The target is a DUF4186 domain-containing protein: MNLTIYNNVINKLQKSKFRSSFKLKQKDIDYINEKGMSMIKRHAVDFINQKLAPANPENDGKQTPMKNHPVFIAMHACACCCRTCLYKWHKIPMNKELTKDEKNYIYGLLIYWIILEYKKHL

The starting antibody Fv, its heavy (HC) and light (LC) chains each numbered sequentially: VH: EVQLVESGAEVKKPGSSVKVSCKASGDTFNGFLMSWVRQAPGQGLEWMGGIIPIIGETNYAQKFQGRVTITADESTSTAYMELSSLRSEDTAVYYCARFPAYKGTNIEKVLENFVWGQGTTVTVSS VL: QSALTQPASVSGSLGQSVTISCTGSSSDVGNLKFVSWYQQHPGKAPNLMIYDTNRASGVSNRFSGSKSGNTASLTISGLQAEDEADYYCSSKTSSNLWVFGGGTKLTVL

The predicted pose of the binder on its target:
């Protein structure tokens, strides 16, 4: 994991009022503690594959409205919530399935953001 | 309810390493600081370092930087402390302890998070 | 030496009160935001008595903690023979390090 790249991206995202508004709250920290980080990482992989990876994702990668999940919050904070955002912020091409490298980049960024937010509650 | 059970006593020669385990029973150790505190005979308590297992973050007291390594295995709820380049001055009882990791909003719950292991005696002699 | 300074020993007679001080002496300790107090009898692991100003479960109300500036205090009233032990303060630094004071031996006369 190249932390310099992730730090640069997060610094850029923090200049956006919308993206910088997303934070983990105590209830999200409690959820991470209850599930364990291994389960959160599994959820991240599943959500990337289901919501982002297809060339034309179902519902355009829209977040479901029923639950706050640390990975969903991270996806919005990191501008990884839809293919349009991935293109705009991360230069990931639309209209083709995500490559393994692109999935790994998104995954690493989301987990890193979650860890940074978790540390703010320490 | 939660207990920390440490591995058994060790006798070591100078220059070698020791690895002490600390298994949490009755609960996970997610969201806690798992610390190692030692006490040489007749001496005070000395914090060596700790790990926050859920994020893998370690912190070490400056005195032990470079000689101590603390790890955790979430699947077994076990923390490990390895101290290298042992000297006779490292003869001590080594406690694992669970401390609150985050600020917390309920003091009664925070108080329940303090748990100590029984201690592991490590003797370093020729 | 330790960034938390305690007297090496204190003594008191049965039924009286004693106070043990714990003073932060460096910027590494910060302002003593949350100080823990531990009692340790010979051959035993330490037991938490006070966290900040709150008693741990099962700890007698004869034990109280207070803080003023960079000094925390443990006060033990109505001294009993079983209070004779070593007492340690501890605090978390802003860098997620923990520090213990040097310890205070309480003698009950």
């Amino acid at each position: 994991m190249n932390l310099t790249i992730y730090n640069n991206v997060i610094n850029k995202l923090q200049k956006s009022k919308f993206r910088s508004s997303f934070k983990l709250k105590q209830k999200d920290i409690d959820y991470i503690n209850e599930k364990g980080m291994s389960m959160i990482k599994r959820h991240a992989v599943d959500f990337i594959n289901q919501k982002l990876a297809p060339a034309n994702p179902e519902n355009d990668g829209k977040q479901t409205p029923m639950k706050n999940h640390p990975v969903f919050i991270a996806m919005h904070a990191c501008a990884c919530c839809c293919r349009t955002c991935l293109y705009k912020w991360h230069k990931i091409p639309m209209n083709k399935e995500l490559t393994k490298d692109e999935k790994n980049y998104i995954y690493g960024l989301l987990i890193y953001w979650i860890i940074l937010e978790y540390k703010k509650h320490l | 309810e939660v207990q920390l059970v440490e591995s058994g006593a060790e006798v070591k020669k100078p220059g070698s390493s020791v690895k002490v385990s600390c298994k949490a029973s009755g609960d996970t150790f997610n969201g806690f600081l798992m610390s190692w505190v030692r006490q040489a005979p007749g001496q005070g308590l000395e914090w060596m370092g700790g790990i926050i297992p859920i994020i893998g973050e370690t912190n070490y007291a400056q005195k032990f930087q470079g000689r101590v390594t603390i790890t955790a295995d979430e699947s077994t709820s076990t923390a490990y402390m390895e101290l290298s380049s042992l000297r006779s001055e490292d003869t001590a009882v080594y406690y694992c302890a669970r401390f609150p990791a985050y600020k917390g909003t309920n003091i009664e719950k925070v108080l329940e998070n303090f748990v100590w292991g029984q201690g592991t005696t490590v003797t370093v002699s020729s | 030496q330790s960034a938390l300074t305690q007297p090496a020993s204190v003594s008191g007679s049965l039924g009286q009160s004693v106070t043990i001080s714990c003073t932060g002496s460096s910027s590494d300790v910060g302002n003593l935001k949350f100080v823990s107090w531990y009692q340790q009898h010979p051959g035993k692991a330490p037991n938490l008595m006070i966290y900040d100003t709150n008693r741990a479960s099962g700890v007698s109300n004869r034990f109280s903690g207070s803080k003023s500036g960079n000094t925390a205090s443990l006060t033990i009233s109505g001294l009993q023979a079983e209070d004779e032990a070593d007492y340690y303060c501890s605090s978390k630094t802003s860098s997620n390090l923990w520090v213990f004071g040097g310890g205070t031996k309480l003698t009950v006369l």

All structures and binding outcomes here are predicted by computation, not measured.

Is predicted binding worse or better with leucine in place of HC Ile52?

Result: Neither; it is about the same, and the starting design remains the current lead. Either isomer at this CDR-H2 position rests against target Leu122, which may explain the tolerance, although HC Ile55 loses contact with target Ile115.

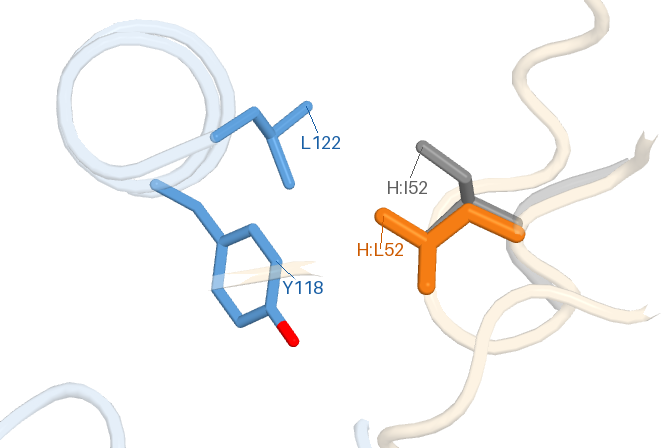
Leucine replacing HC Ile52 near target Tyr118 and Leu122, with the old side chain gray, the new orange and the target blue. Each close-up shows one of several predicted models, with close polar atoms joined by dashes; the text follows the consensus of the predictions, so the two can differ.

Does lysine in place of HC Ile55 make the binder less effective?

Result: Yes, predicted binding weakens. Isoleucine lies against target Ile115, Tyr118 and Lys119, whereas the mutant cannot be placed reliably. A positive charge probably suits neither the nonpolar surface nor the neighboring lysine.

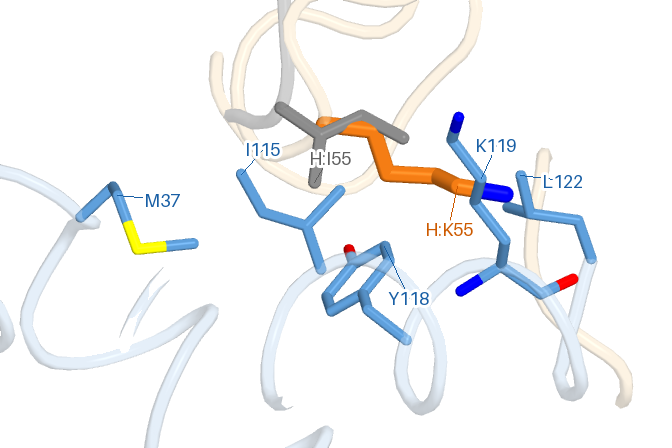
Lysine replacing HC Ile55, overlaid on the earlier pose, near target Ile115, Tyr118 and Lys119.

True or false: alanine in place of HC Asn30, with serine in place of HC Ile54, would favor binding.

Result: False; the pair is predicted to disfavor it. HC Asn30, in CDR-H1, hydrogen-bonds to the backbone of target Asn33, while HC Ile54 contacts target Ile32, Asn33, Met37 and Tyr118. With both shortened, the binding geometry becomes uncertain, and either change could be responsible.

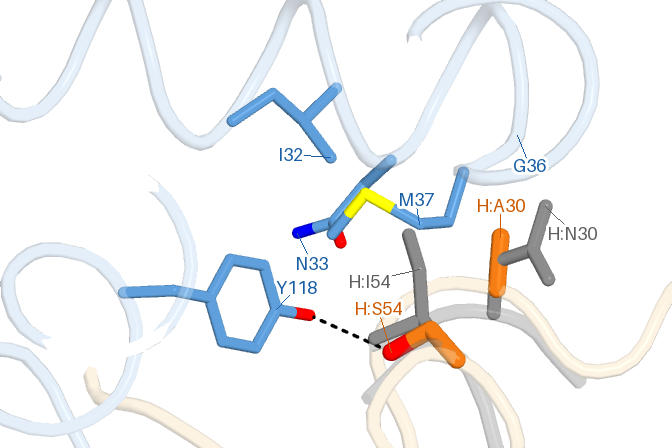
Alanine replacing HC Asn30 and serine replacing HC Ile54, near target Asn33, Met37 and Tyr118.

Should serine in place of HC Gly104 be avoided?

Result: Not necessarily; it is computed to be about neutral and is not kept. Neither residue at this CDR-H3 position makes lasting contact with the target.

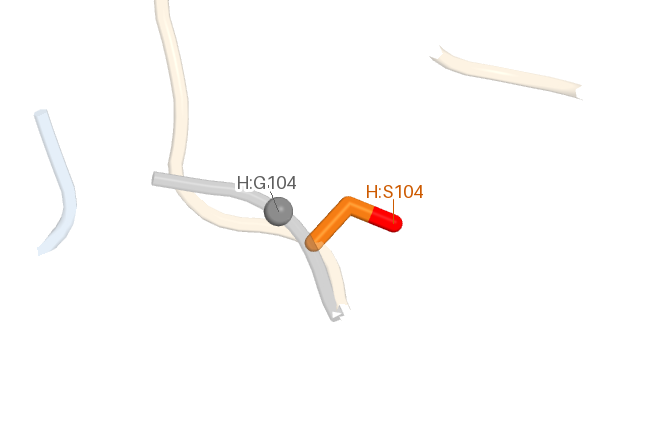
Serine replacing HC Gly104, with no target residue close enough to draw.

Is modelled binding worse or better with serine in place of HC Ala101?

Result: Neither, so the current lead stays. Alanine grazes target Leu122, and serine only brushes target His121 and Leu122, its hydroxyl apparently finding no partner.

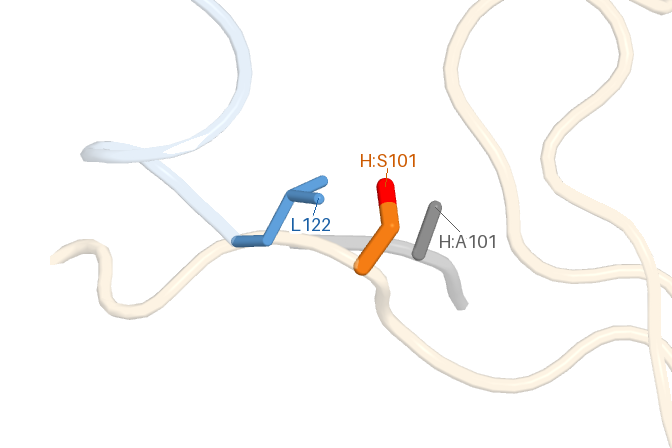
Serine replacing HC Ala101 near target Leu122.

Does arginine in place of HC Ala101 render the binder less effective?

Result: No; it is predicted to be about equally effective and is set aside. Arginine hydrogen-bonds to target Tyr118 and packs against it and Leu122, while HC Ile54 gains contact with target Gly36. However, HC Tyr102 leaves target Leu122, perhaps offsetting these gains.

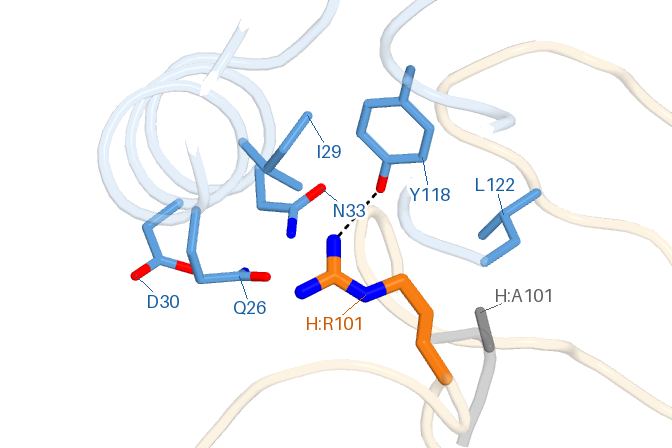
Arginine replacing HC Ala101 near target Asn33, Tyr118 and Leu122.

True or false: relative to the current lead, asparagine in place of HC Tyr102 would favor binding.

Result: True, by a large predicted margin, and this mutant becomes the current lead. Tyrosine hydrogen-bonds to target Asn33 and leans on Leu122; asparagine instead meets target Ile29 and hydrogen-bonds to Tyr118. HC Thr105 also gains packing against target Gln26 and hydrogen bonds to Asp30 through its backbone and side chain. The smaller polar residue may let CDR-H3 settle against this helix.

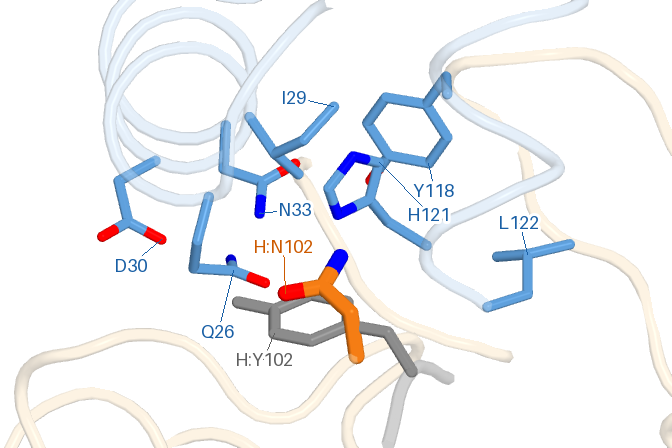
Asparagine replacing HC Tyr102 among target Ile29, Asn33, Tyr118 and Leu122.

Should leucine in place of HC Ile52, combined with valine in place of HC Ile54, be avoided?

Result: Yes, expected binding drops. Leucine still meets target Leu122, but the shorter valine loses target Ile32 and Gly36, retaining Met37 and Tyr118. That lost packing is a plausible cause, though neither change is tested alone on this lead.

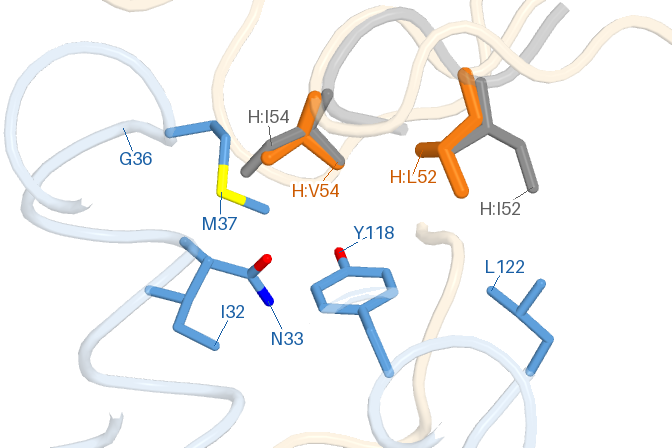
Leucine replacing HC Ile52 and valine replacing HC Ile54, near target Ile32, Met37 and Leu122.

Is binding worse or better with tyrosine in place of HC Phe29?

Result: Better, as modelled, and the change is carried forward. Phenylalanine has no persistent target contact, whereas tyrosine hydrogen-bonds to target Asn33 and lies against it and Glu34. The added hydroxyl seems to suit this polar end of the helix.

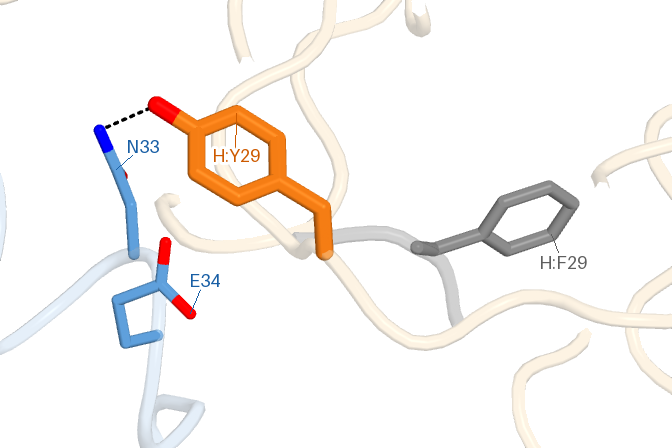
Tyrosine replacing HC Phe29 near target Asn33 and Glu34, with the old binder overlaid on the new pose.

Does leucine in place of HC Ile54, with serine in place of HC Gly104, make the binder less effective?

Result: No, it is predicted to be more effective, and both changes join the current lead. Leucine keeps isoleucine's partners, target Ile32, Gly36, Met37 and Tyr118, and serine, like glycine, only skims target Gln26 and Asp30. Elsewhere, HC Glu57 gains packing against target Lys119, the HC Lys103 backbone hydrogen-bonds to target Gln26, and HC Asn106 bonds to target Glu34, while HC Thr105 leaves target Gln26. The loops may shift subtly, but neither change can take sole credit.

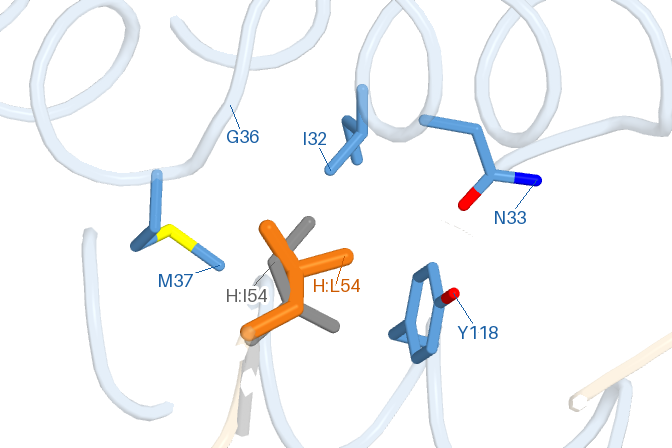
Leucine replacing HC Ile54 near target Ile32, Gly36, Met37 and Tyr118.

True or false: glutamine in place of HC Gly31 would favor binding.

Result: False; predicted binding is far worse. Glycine lightly touches target Asn33 and Tyr118. Glutamine presses against target Asn33, which loses its hydrogen bond with HC Tyr29, suggesting that a side chain here crowds CDR-H1.

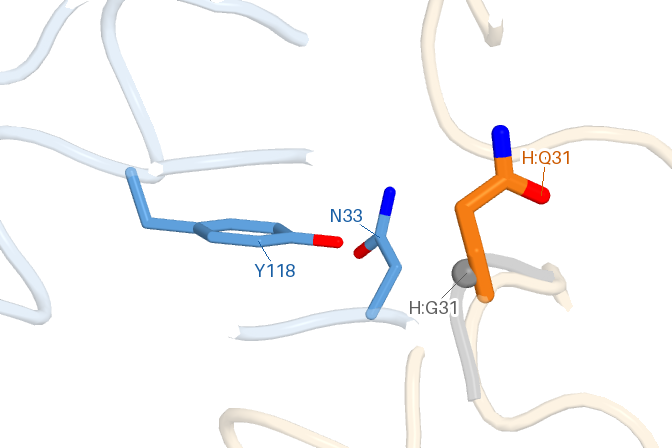
Glutamine replacing HC Gly31 near target Asn33 and Tyr118.

Should arginine in place of HC Gly31 be avoided?

Result: Yes, computed binding drops sharply. The mutant has no dependable placement from which to read contacts. The space beside target Asn33 and Tyr118 may be too tight, or the loop may need glycine's backbone flexibility.

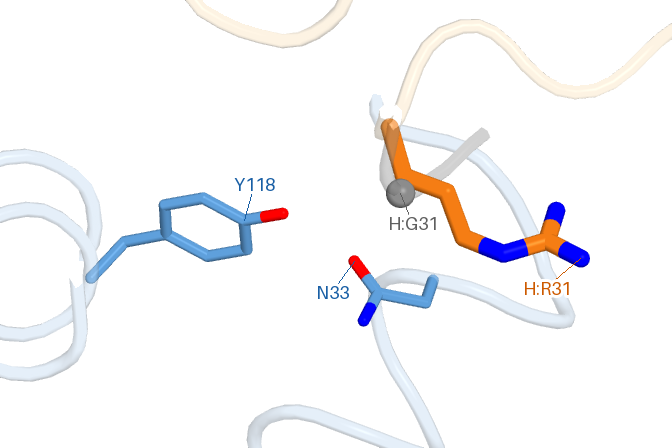
Arginine replacing HC Gly31 near target Asn33 and Tyr118.

Is binding worse or better with tyrosine in place of HC Ile52 and glutamine in place of HC Asn102?

Result: Worse, by prediction. Tyrosine preserves the contact with target Leu122. In the current lead, HC Asn102 hydrogen-bonds to target Asn33 and Tyr118; the longer glutamine keeps only the Tyr118 bond and touches target Ile29. Target Glu34 trades its hydrogen bond with HC Asn106 for a salt bridge with HC Lys109. The altered polar network or tyrosine's bulk could be the cause.

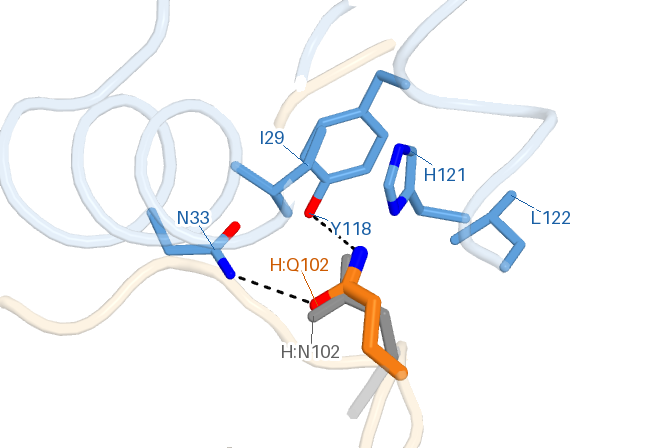
Glutamine replacing HC Asn102 near target Ile29, Asn33 and Tyr118.

Does phenylalanine in place of HC Tyr29, with histidine in place of HC Ala101, render the binder less effective?

Result: Yes, modelled binding weakens. Phenylalanine stays against target Asn33 and Glu34 but lacks the hydrogen bond to Asn33. Histidine packs against target Tyr118 and Leu122, which alanine only grazes, and hydrogen-bonds to Tyr118. A cost from losing the hydroxyl would fit tyrosine's earlier benefit, but histidine's own effect is not isolated.

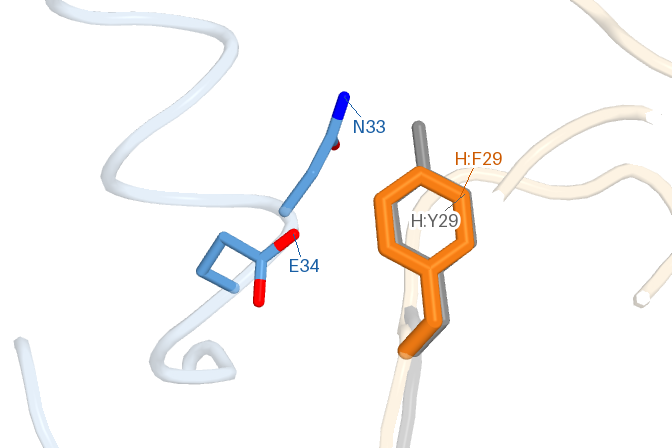
Phenylalanine replacing HC Tyr29 near target Asn33 and Glu34.

True or false: leucine in place of HC Ile55 would favor binding.

Result: False; it is expected to disfavor binding. Leucine retains target Ile115 and Tyr118 but loses Lys119. Packing also disappears between HC Glu57 and target Lys119, HC Leu54 and target Gly36, and HC Tyr29 and target Glu34. Isoleucine's branching near the backbone may help seat the wider interface.

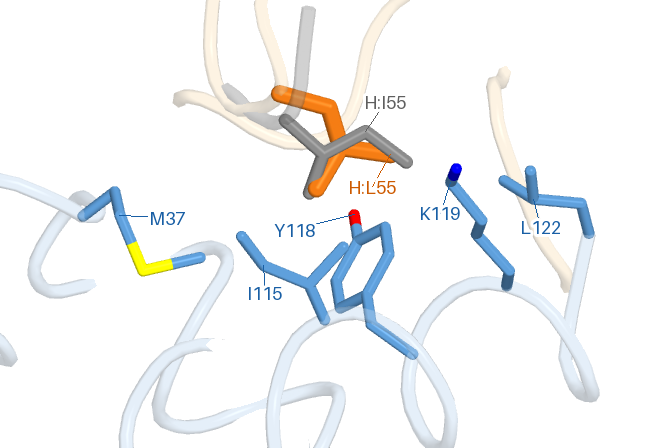
Leucine replacing HC Ile55 near target Ile115, Tyr118 and Lys119.

Should threonine in place of HC Gly31, together with glutamine in place of HC Glu57, be avoided?

Result: Yes, predicted binding falls steeply, and no reliable bound arrangement emerges. Threonine adds bulk beside target Asn33 and Tyr118, while glutamine removes the charge behind glutamate's salt bridge with target Lys119. The outcome resembles the other HC Gly31 replacements, though both changes may contribute.

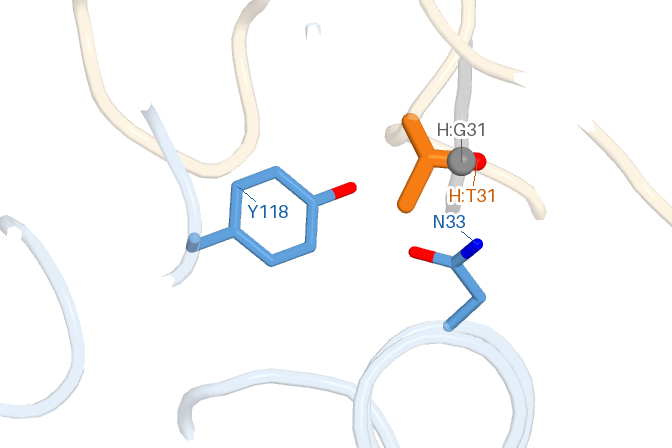
Threonine replacing HC Gly31 near target Asn33 and Tyr118.

Is binding worse or better with tryptophan in place of HC Leu54?

Result: Worse, as computed. Tryptophan keeps target Ile32, Met37 and Tyr118 and exchanges Gly36 for Ile115. HC Asn30 gains contact with target Met37, and the HC Gly31 backbone bonds to target Asn33. However, target Asn33 loses its hydrogen bond with HC Tyr29 and its backbone's bond with the HC Asn30 side chain. The large ring probably displaces CDR-H1.

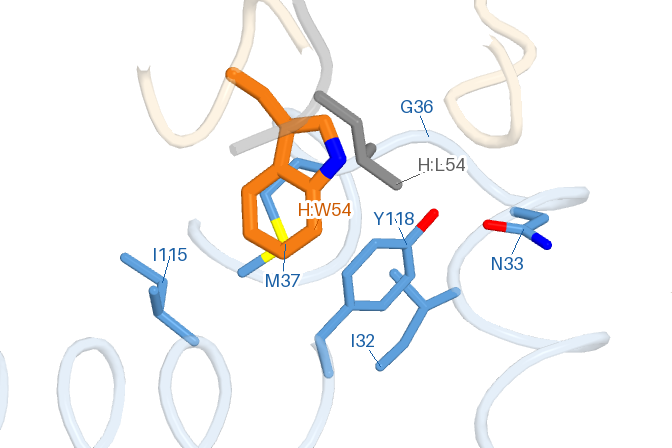
Tryptophan replacing HC Leu54 near target Ile32, Met37, Ile115 and Tyr118.

The best design carries HC Tyr29, Leu54, Asn102 and Ser104 with an unchanged LC, and is predicted to bind far better than the start: VH: EVQLVESGAEVKKPGSSVKVSCKASGDTYNGFLMSWVRQAPGQGLEWMGGIIPLIGETNYAQKFQGRVTITADESTSTAYMELSSLRSEDTAVYYCARFPANKSTNIEKVLENFVWGQGTTVTVSS VL: QSALTQPASVSGSLGQSVTISCTGSSSDVGNLKFVSWYQQHPGKAPNLMIYDTNRASGVSNRFSGSKSGNTASLTISGLQAEDEADYYCSSKTSSNLWVFGGGTKLTVL

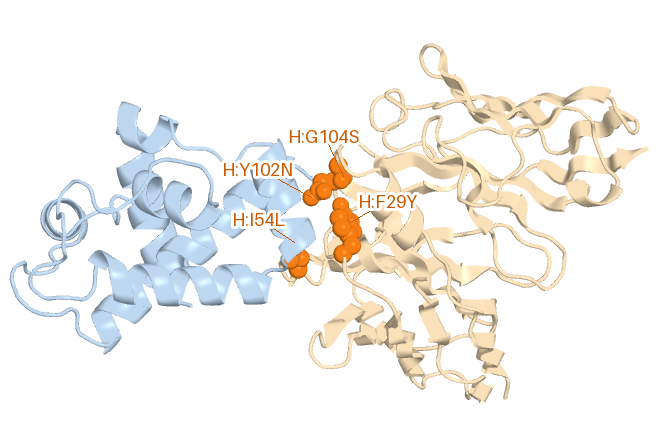
The final complex, target pale blue and binder pale orange, with side chains that differ from the start as orange spheres.

The predictions favor an interface carried by the HC loops. In CDR-H2, they favor medium-sized aliphatic side chains: HC Ile52 on target Leu122, HC Leu54 among target Ile32, Gly36, Met37 and Tyr118, and HC Ile55 against target Ile115, Tyr118 and Lys119. Alongside them, acidic HC Glu57 pairs with target Lys119.

Along the target's polar helix, they favor hydrogen-bonding partners. HC Tyr29 and Asn30 engage target Asn33, and compact HC Asn102 bridges target Asn33 and Tyr118. The HC Lys103 backbone, Thr105 and Asn106 reach target Gln26, Asp30 and Glu34, respectively.

Above all, the predictions favor keeping glycine at HC 31. They also argue against lysine or leucine at HC 55, tryptophan at HC 54 and tyrosine at HC 102, and, less certainly, against shrinking HC 54. Extra contacts from HC 101 bring no evident gain in predicted binding.